Scientist: The target is a ChsH2 C-terminal OB-fold domain-containing protein from Alphaproteobacteria: MNQDLTGELPHLVLSEDGSYYLQGGHNEASGKYVFPLMGGDKEFFQPVPLKREGTIWSFTVQRFRPKTPPYAGPDDFVPYLVAYVDLPGQLKVEARLVDIEEDDVEIGLPVELTVIPDITGEPGSVMHAFRPIETRAA

The starting binder is a nanobody, numbered sequentially along its chain: QVQLVESGGGLVQAGGSLRLSCAASRSTSSILLMGWYRQAPGKQRELVADIWINGSTYYADSVKGRFTIARDNAKNTAYLQMNSLKPEDTAVYYCNAVVDARPVRLLWGQGTQVTVSS

Modelled complex:
Amino acid sequence: MNQDLTGELPHLVLSEDGSYYLQGGHNEASGKYVFPLMGGDKEFFQPVPLKREGTIWSFTVQRFRPKTPPYAGPDDFVPYLVAYVDLPGQLKVEARLVDIEEDDVEIGLPVELTVIPDITGEPGSVMHAFRPIETRAA
Amino acid sequence: QVQLVESGGGLVQAGGSLRLSCAASRSTSSILLMGWYRQAPGKQRELVADIWINGSTYYADSVKGRFTIARDNAKNTAYLQMNSLKPEDTAVYYCNAVVDARPVRLLWGQGTQVTVSS
Repeated sequence: MNQDLTGELPHLVLSEDGSYYLQGGHNEASGKYVFPLMGGDKEFFQPVPLKREGTIWSFTVQRFRPKTPPYAGPDDFVPYLVAYVDLPGQLKVEARLVDIEEDDVEIGLPVELTVIPDITGEPGSVMHAFRPIETRAA
Repeated sequence: QVQLVESGGGLVQAGGSLRLSCAASRSTSSILLMGWYRQAPGKQRELVADIWINGSTYYADSVKGRFTIARDNAKNTAYLQMNSLKPEDTAVYYCNAVVDARPVRLLWGQGTQVTVSS
């Protein structure tokens, strides 16, 4: 069971070469995938790496600011995008959607795995996210 | 292959300053995150400071007000300015970076010794 150096993120795993991947579960008999692989599911699902690329299946914008004192959260809440990303042949995964403006988001847009700060975790923690796939000049 | 090259460590008197550098060699990819960790003898490695590509920074409470992290994205380099150094800052300092490659990767430097004499 891998742990990253910035905290416990059992579903976001580092390969030996330093690459990040999502670890889900697969049940060969049913063909079903789960993410995250937790609790009792560990008895029936084998750990597997999930695909790093998919397409946006649905999305929403999180647009609320806690108002309840004390310690209800920072006053400078910033809206963010959340998507369900379809990983072909596996499952849909909920994640932050980054590196794109809300007006540019489309159902079916190709996206790939990335990481962002996990503001709810230990300092330096990262969490998984998806971003649009870019074409790069060589 | 991308490598992190650290420099700037050494021996300094208490109250002095050092500037650490960490450069990501041979990378044409953006660097999403660059950070500095330190490990003193007999202690766990701890995060000192990091800086994300959007400019967001974090500092450990023990270094706030004394250390400043900055990055030069054109050079893929991070700098840790360490002022008002104390003997308890003595440690091996490691940089790390999250490289915006396909797939996204975490890299670590080899470490550089910082020793603060009383």

Where does it sit?

Colleague: On the target's strands around Y20 and T114, and on nearby loops. The binder's CDR3 runs alongside target residues 17 to 20, while its CDR2 lies against I116, P117, P123 and V126. Every structure and outcome here is computed by a prediction model, with nothing measured.

Scientist: The first step is W52K/P103T. What happens?

Colleague: It ranks lower than the start. W52 rests on the target's I116, P117 and V126, and P103 on its S19 and R52. The variant docks differently, with K52 pairing with target D41 and T103 reaching target H11 and M127. A charged lysine probably suits the original nonpolar patch poorly.

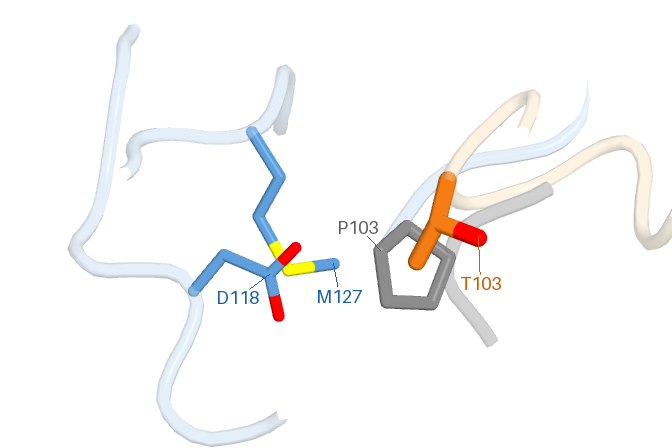
P103T near target D118 and M127, with the old binder laid onto the new pose; in close-ups the old side chain is gray, the new one orange and the target blue. Here and below, any dashes link polar atoms that lie close in one sampled model; the description keeps to bonds found in a majority of the models.

Scientist: Back on the starting design, what about D100Y/P103N?

Colleague: The modelled interface deteriorates sharply. Tyrosine cannot make D100's salt bridge with target R131, and asparagine lacks proline's rigid ring. Either loss could matter, and the model finds no reliable placement.

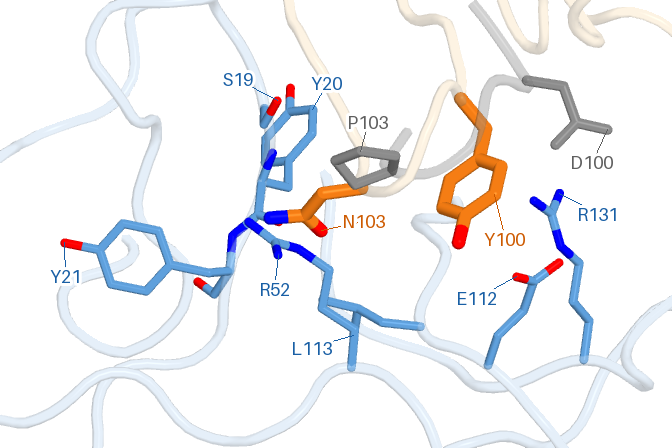
D100Y/P103N laid onto the earlier pose, near target S19, R52 and R131.

Scientist: And L32I/L106P?

Colleague: It ranks about level, so the start stays the running best. Either residue at CDR1 position 32 only grazes target T114 and V115. P106 keeps leucine's contact with target L14 and Y20 but, lacking an amide hydrogen, loses the backbone hydrogen bond to G18. D100 also settles against target R131, perhaps compensating.

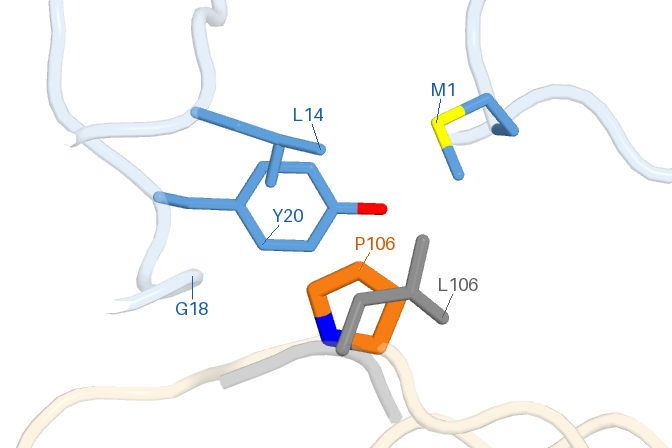
L106P beside target L14, G18 and Y20.

Scientist: How does Y58F/V98A fare?

Colleague: It is far inferior by the score. Y58 in CDR2 leans on target P123, and V98 in CDR3 just reaches target Y20 and V115. The variant cannot be placed confidently. Alanine may leave a gap, though the missing tyrosine hydroxyl could also count.

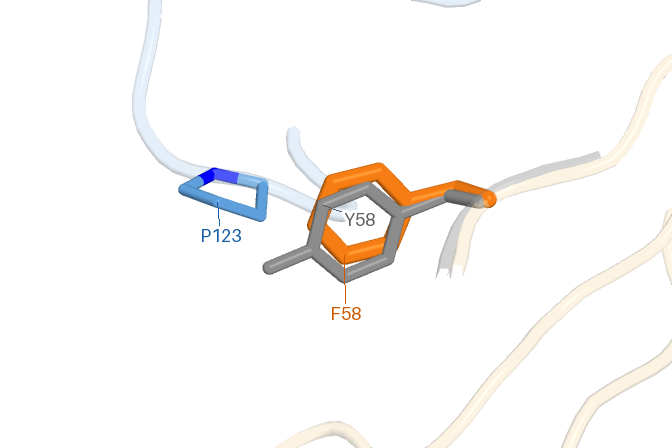
Y58F laid onto the earlier pose, beside target P123.

Scientist: D100G/R105E?

Colleague: That is computed to be strongly unfavorable, with the docking left uncertain. Glycine removes the salt bridge to target R131. R105 lies along target G18 and S19 and hydrogen-bonds to the backbone of D17, so a glutamate there would plausibly be repelled by that aspartate.

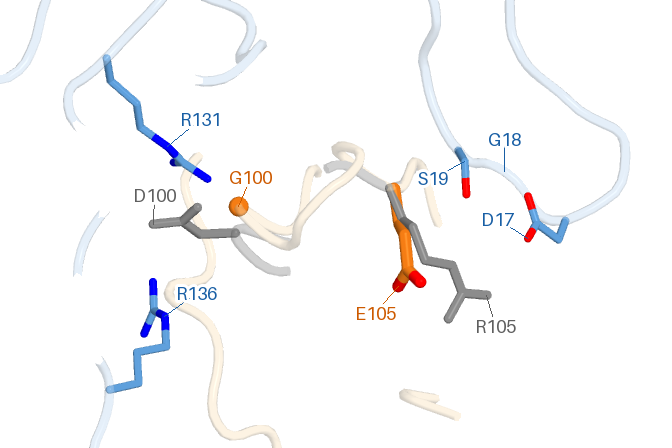
D100G/R105E laid onto the earlier pose, near target D17, S19 and R131.

Scientist: What does P103A/V104I do?

Colleague: It ranks much lower, and no dependable pose emerges. V104 pairs its backbone with target Y20 and fits its side chain against Y20 and T114. An extra carbon may crowd that spot, or losing the neighboring proline may loosen the loop.

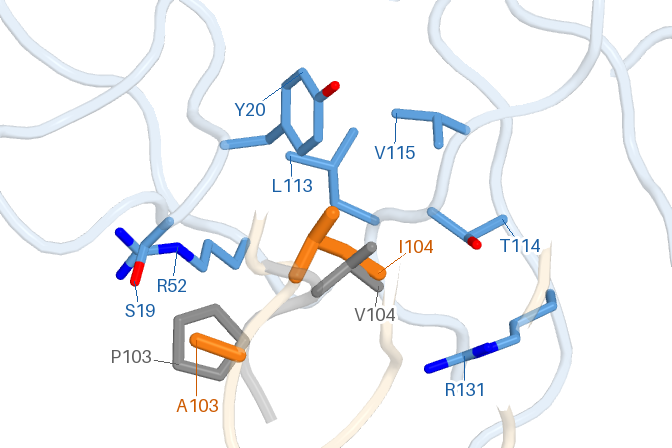
P103A/V104I laid onto the earlier pose, near target Y20, R52 and T114.

Scientist: Next comes D50L/R105Y.

Colleague: The modelled interface deteriorates badly. L50 in CDR2 touches target G124 more fully than aspartate does, and A101 gains a backbone hydrogen bond with target R131. But Y105, while still covering target G18 and S19, drops the bond to D17, and W52 loses target I116 and V126. Those losses seem to outweigh the gains.

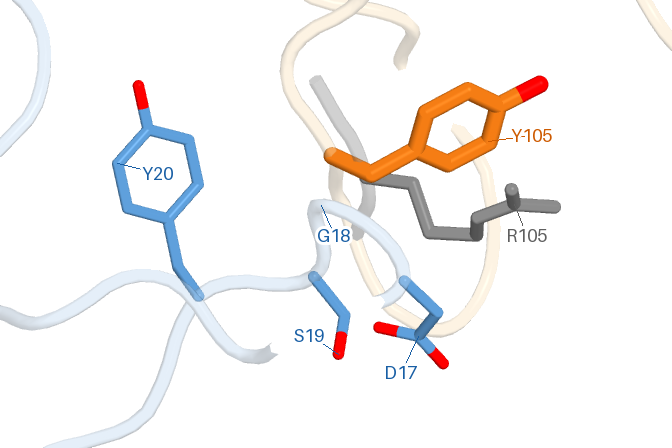
R105Y beside target D17, G18 and S19.

Scientist: And R105Q/L106I?

Colleague: Far inferior by the score, with no trustworthy placement. Glutamine gives up the positive charge near target D17, and isoleucine branches close to the backbone where L106 bonds to target G18. Either might disturb this end of CDR3.

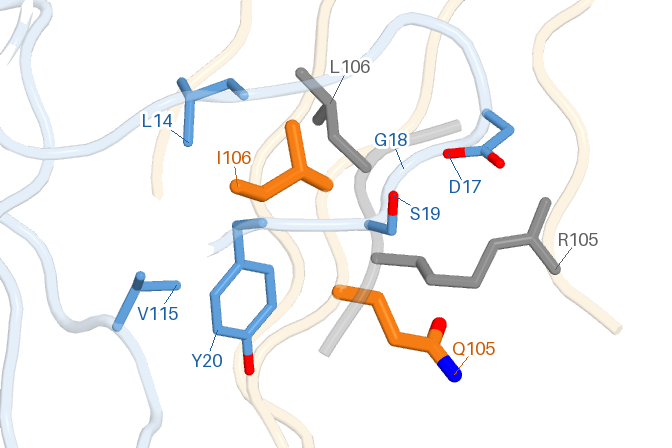
R105Q/L106I near target L14, D17, G18 and Y20.

Scientist: What about W52F/R105E?

Colleague: It ranks far lower, and the model cannot settle on a pose. Phenylalanine offers less surface to target I116, P117 and V126. However, R105E again puts an acid near target D17, so the smaller ring cannot be judged alone.

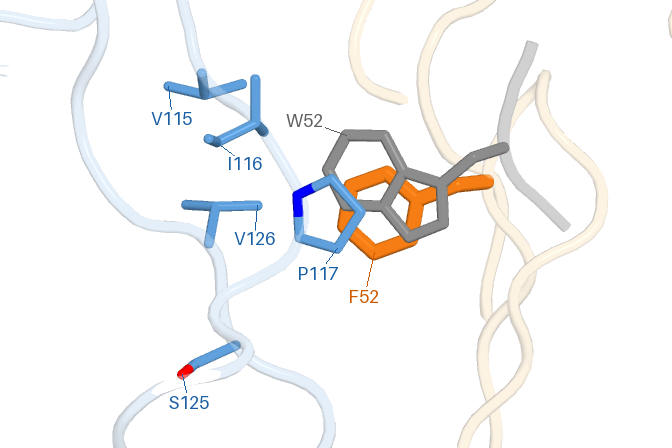
W52F beside target I116, P117 and V126.

Scientist: V98L/R102V?

Colleague: The pair is computed to be very unfavorable, and its position is uncertain. Valine forfeits R102's salt bridges with target E53 and E112, a likely cost. Leucine also changes the shape presented to target Y20 and V115.

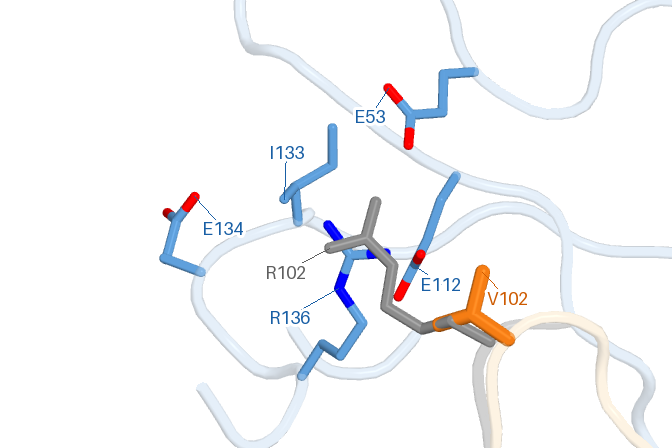
R102V near target E53 and E112.

Scientist: How about S29F/V98I?

Colleague: The modelled interface improves, and this becomes the running best. Where valine only brushes target Y20 and V115, isoleucine sits firmly against both. It keeps valine's branching and adds a carbon, apparently filling spare room. CDR1 position 29 makes no lasting contact before or after, so I98 is the likelier cause, though it is not isolated.

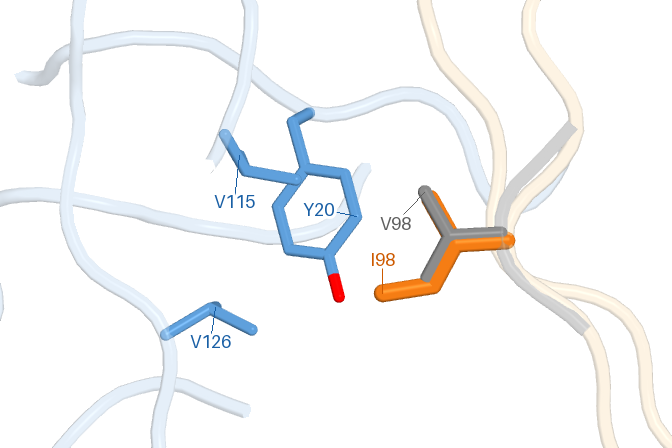
V98I beside target Y20, V115 and V126.

Scientist: With F29 and I98 carried forward, what does L32Y/P103V give?

Colleague: A much lower rank and no reliable pose. Tyrosine adds bulk at the edge of target T114 and V115, while valine replaces the ring lying on target S19 and R52. Proline may be holding CDR3 in a shape that fits.

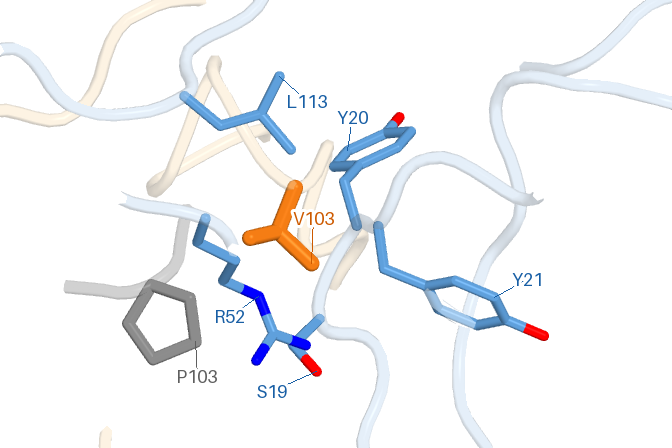
P103V laid onto the earlier pose, near target S19, Y20 and R52.

Scientist: And L32F/L106Y?

Colleague: The modelled interface deteriorates steeply. The binder docks another way, with F32 on target P49. Y106 leaves target L14, Y20 and G18 for Y21, R52 and a hydrogen bond to the backbone of L50. The two rings may fit the original arrangement poorly.

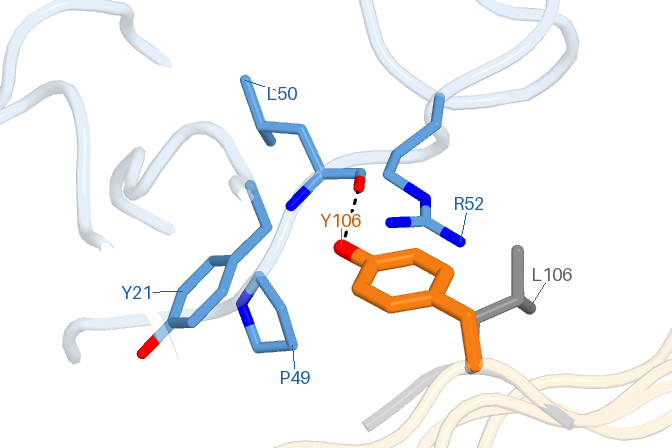
L106Y near target Y21, L50 and R52, with the old binder laid onto the new pose.

Scientist: What happens with S30R/A101G?

Colleague: It is superior by the score and becomes the running best. Neither old residue holds a steady contact. Now R30 in CDR1 forms a salt bridge with target D99, despite the like charge of R131 nearby, and G101's backbone hydrogen-bonds to target R131. D100 adds hydrogen bonds to target T114 and, through backbone, R131, though it nears the acidic D99. Glycine's flexibility may let the loop settle closer, but the two mutations share the credit.

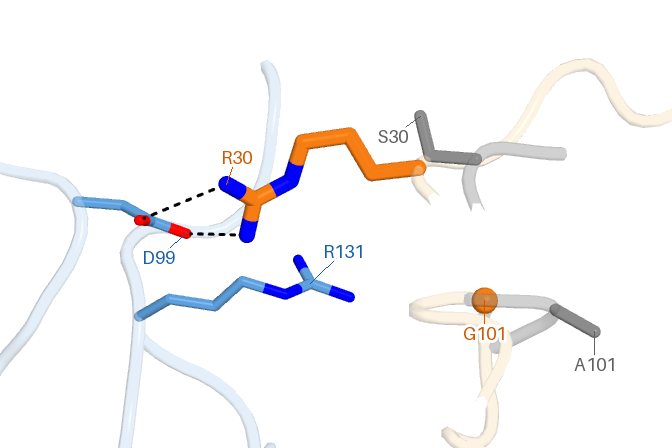
S30R/A101G beside target D99 and R131.

Scientist: Keeping R30 and G101 too, how does L32F/L106F do?

Colleague: It ranks far lower. F32 only skims target T114, V115 and R131, and F106 retains leucine's contacts with target L14, Y20 and G18. Yet D100 loses both new hydrogen bonds, which suggests the added bulk nudges CDR3 out of place.

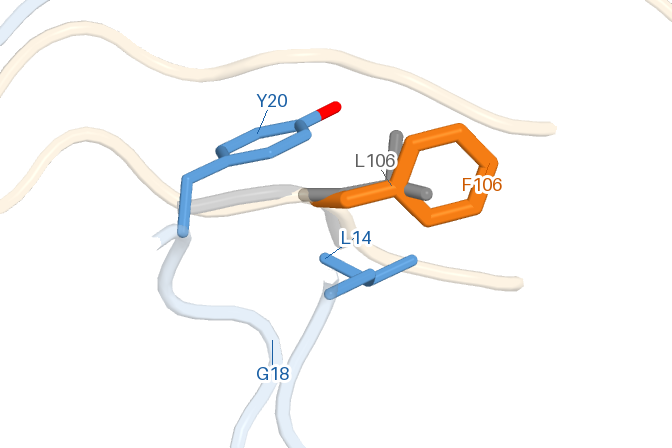
L106F beside target L14, G18 and Y20.

Scientist: I98V/L106Y?

Colleague: That is computed to be highly unfavorable. Y106 preserves the local contacts, but V98 falls back to a faint touch on target Y20 and V115. D100 again loses its hydrogen bonds to target T114 and R131. Both a looser fit at 98 and a ring at 106 could contribute.

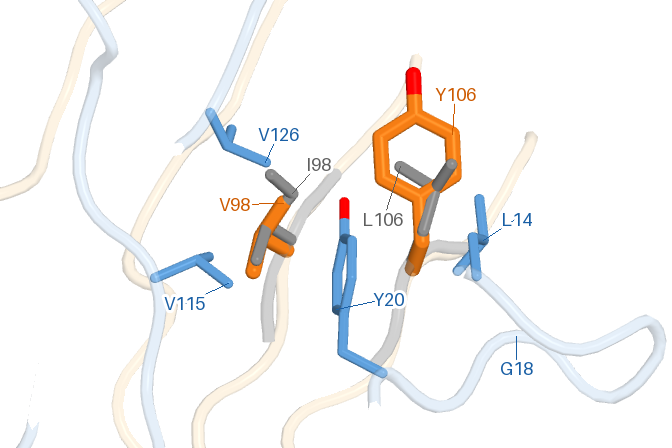
I98V/L106Y near target L14, Y20 and V115.

Scientist: And R30L/Y58H?

Colleague: It is inferior by the score. H58 still rests on target P123, whereas L30 loses the salt bridge to target D99 and finds no stable substitute. That points to the arginine's value, although histidine may cost something too.

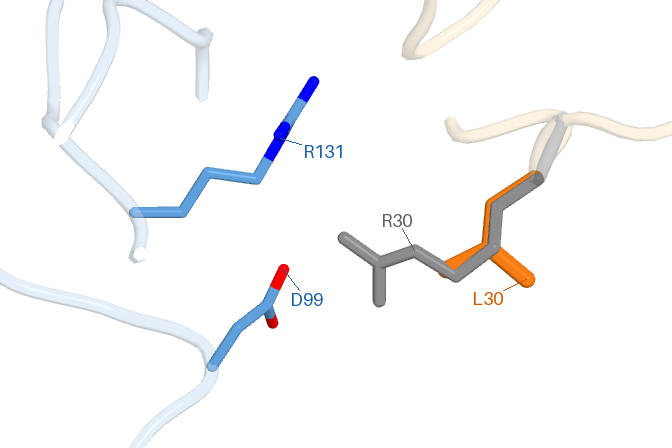
R30L near target D99 and R131.

Scientist: What about R102Y/P103V?

Colleague: The modelled interface deteriorates greatly. The binder shifts, Y102 trades the salt bridge with target E112 for a glancing touch on Y80, and V103 holds no steady contact. I98 also loses target Y20, D100 its backbone bond with R131, and R105 a salt bridge with D17. Changing these two residues appears to unsettle the whole loop.

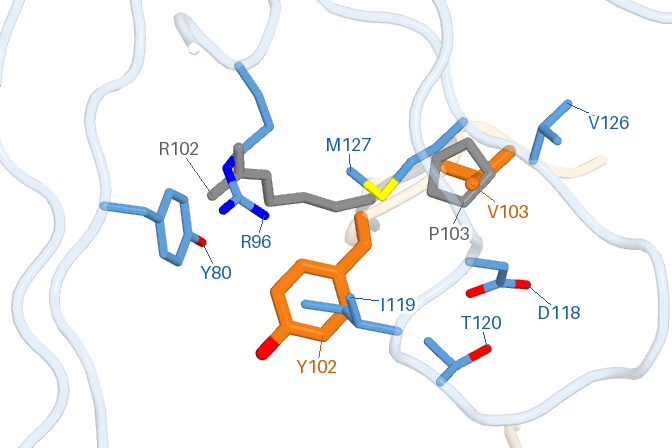
R102Y/P103V near target Y80, D118 and M127, with the old binder laid onto the new pose.

Scientist: Which design is best overall?

Colleague: The one carrying S29F/S30R/V98I/A101G, which ranks far above the start and has a confidently predicted interface: QVQLVESGGGLVQAGGSLRLSCAASRSTFRILLMGWYRQAPGKQRELVADIWINGSTYYADSVKGRFTIARDNAKNTAYLQMNSLKPEDTAVYYCNAIVDGRPVRLLWGQGTQVTVSS

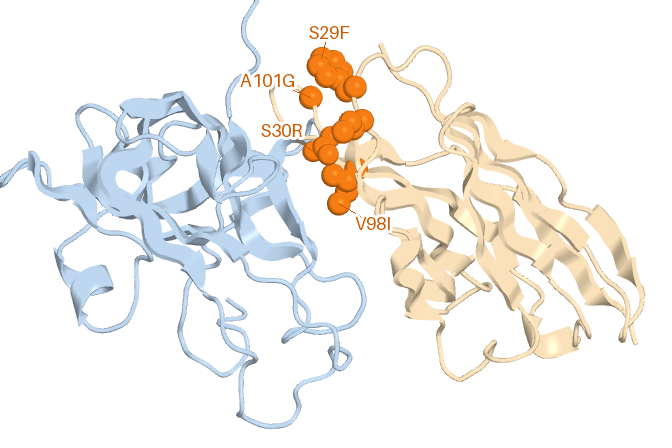
The final complex, with the target pale blue, the binder pale orange and side chains that differ from the start as orange spheres.

Scientist: So what does this target want from a binder?

Colleague: The predictions favor a closely fitted CDR3, with isoleucine at 98 against target Y20 and V115, proline at 103, and valine at 104 and leucine at 106 pairing backbones with the target's strand. They favor matched charges: binder R30, R102 and R105 facing target D99, E112 and D17, and binder D100, next to a flexible G101, facing target R131. Binder W52 covers the nonpolar patch at I116, P117 and V126, while L47 and Y58 meet target P123.

They disfavor removing those charges, placing an acid at 105, replacing P103, and putting aromatic rings at 32 or 106, although isoleucine at 32 with proline at 106 is tolerated. Since every step pairs two mutations, each single-position preference remains an inference.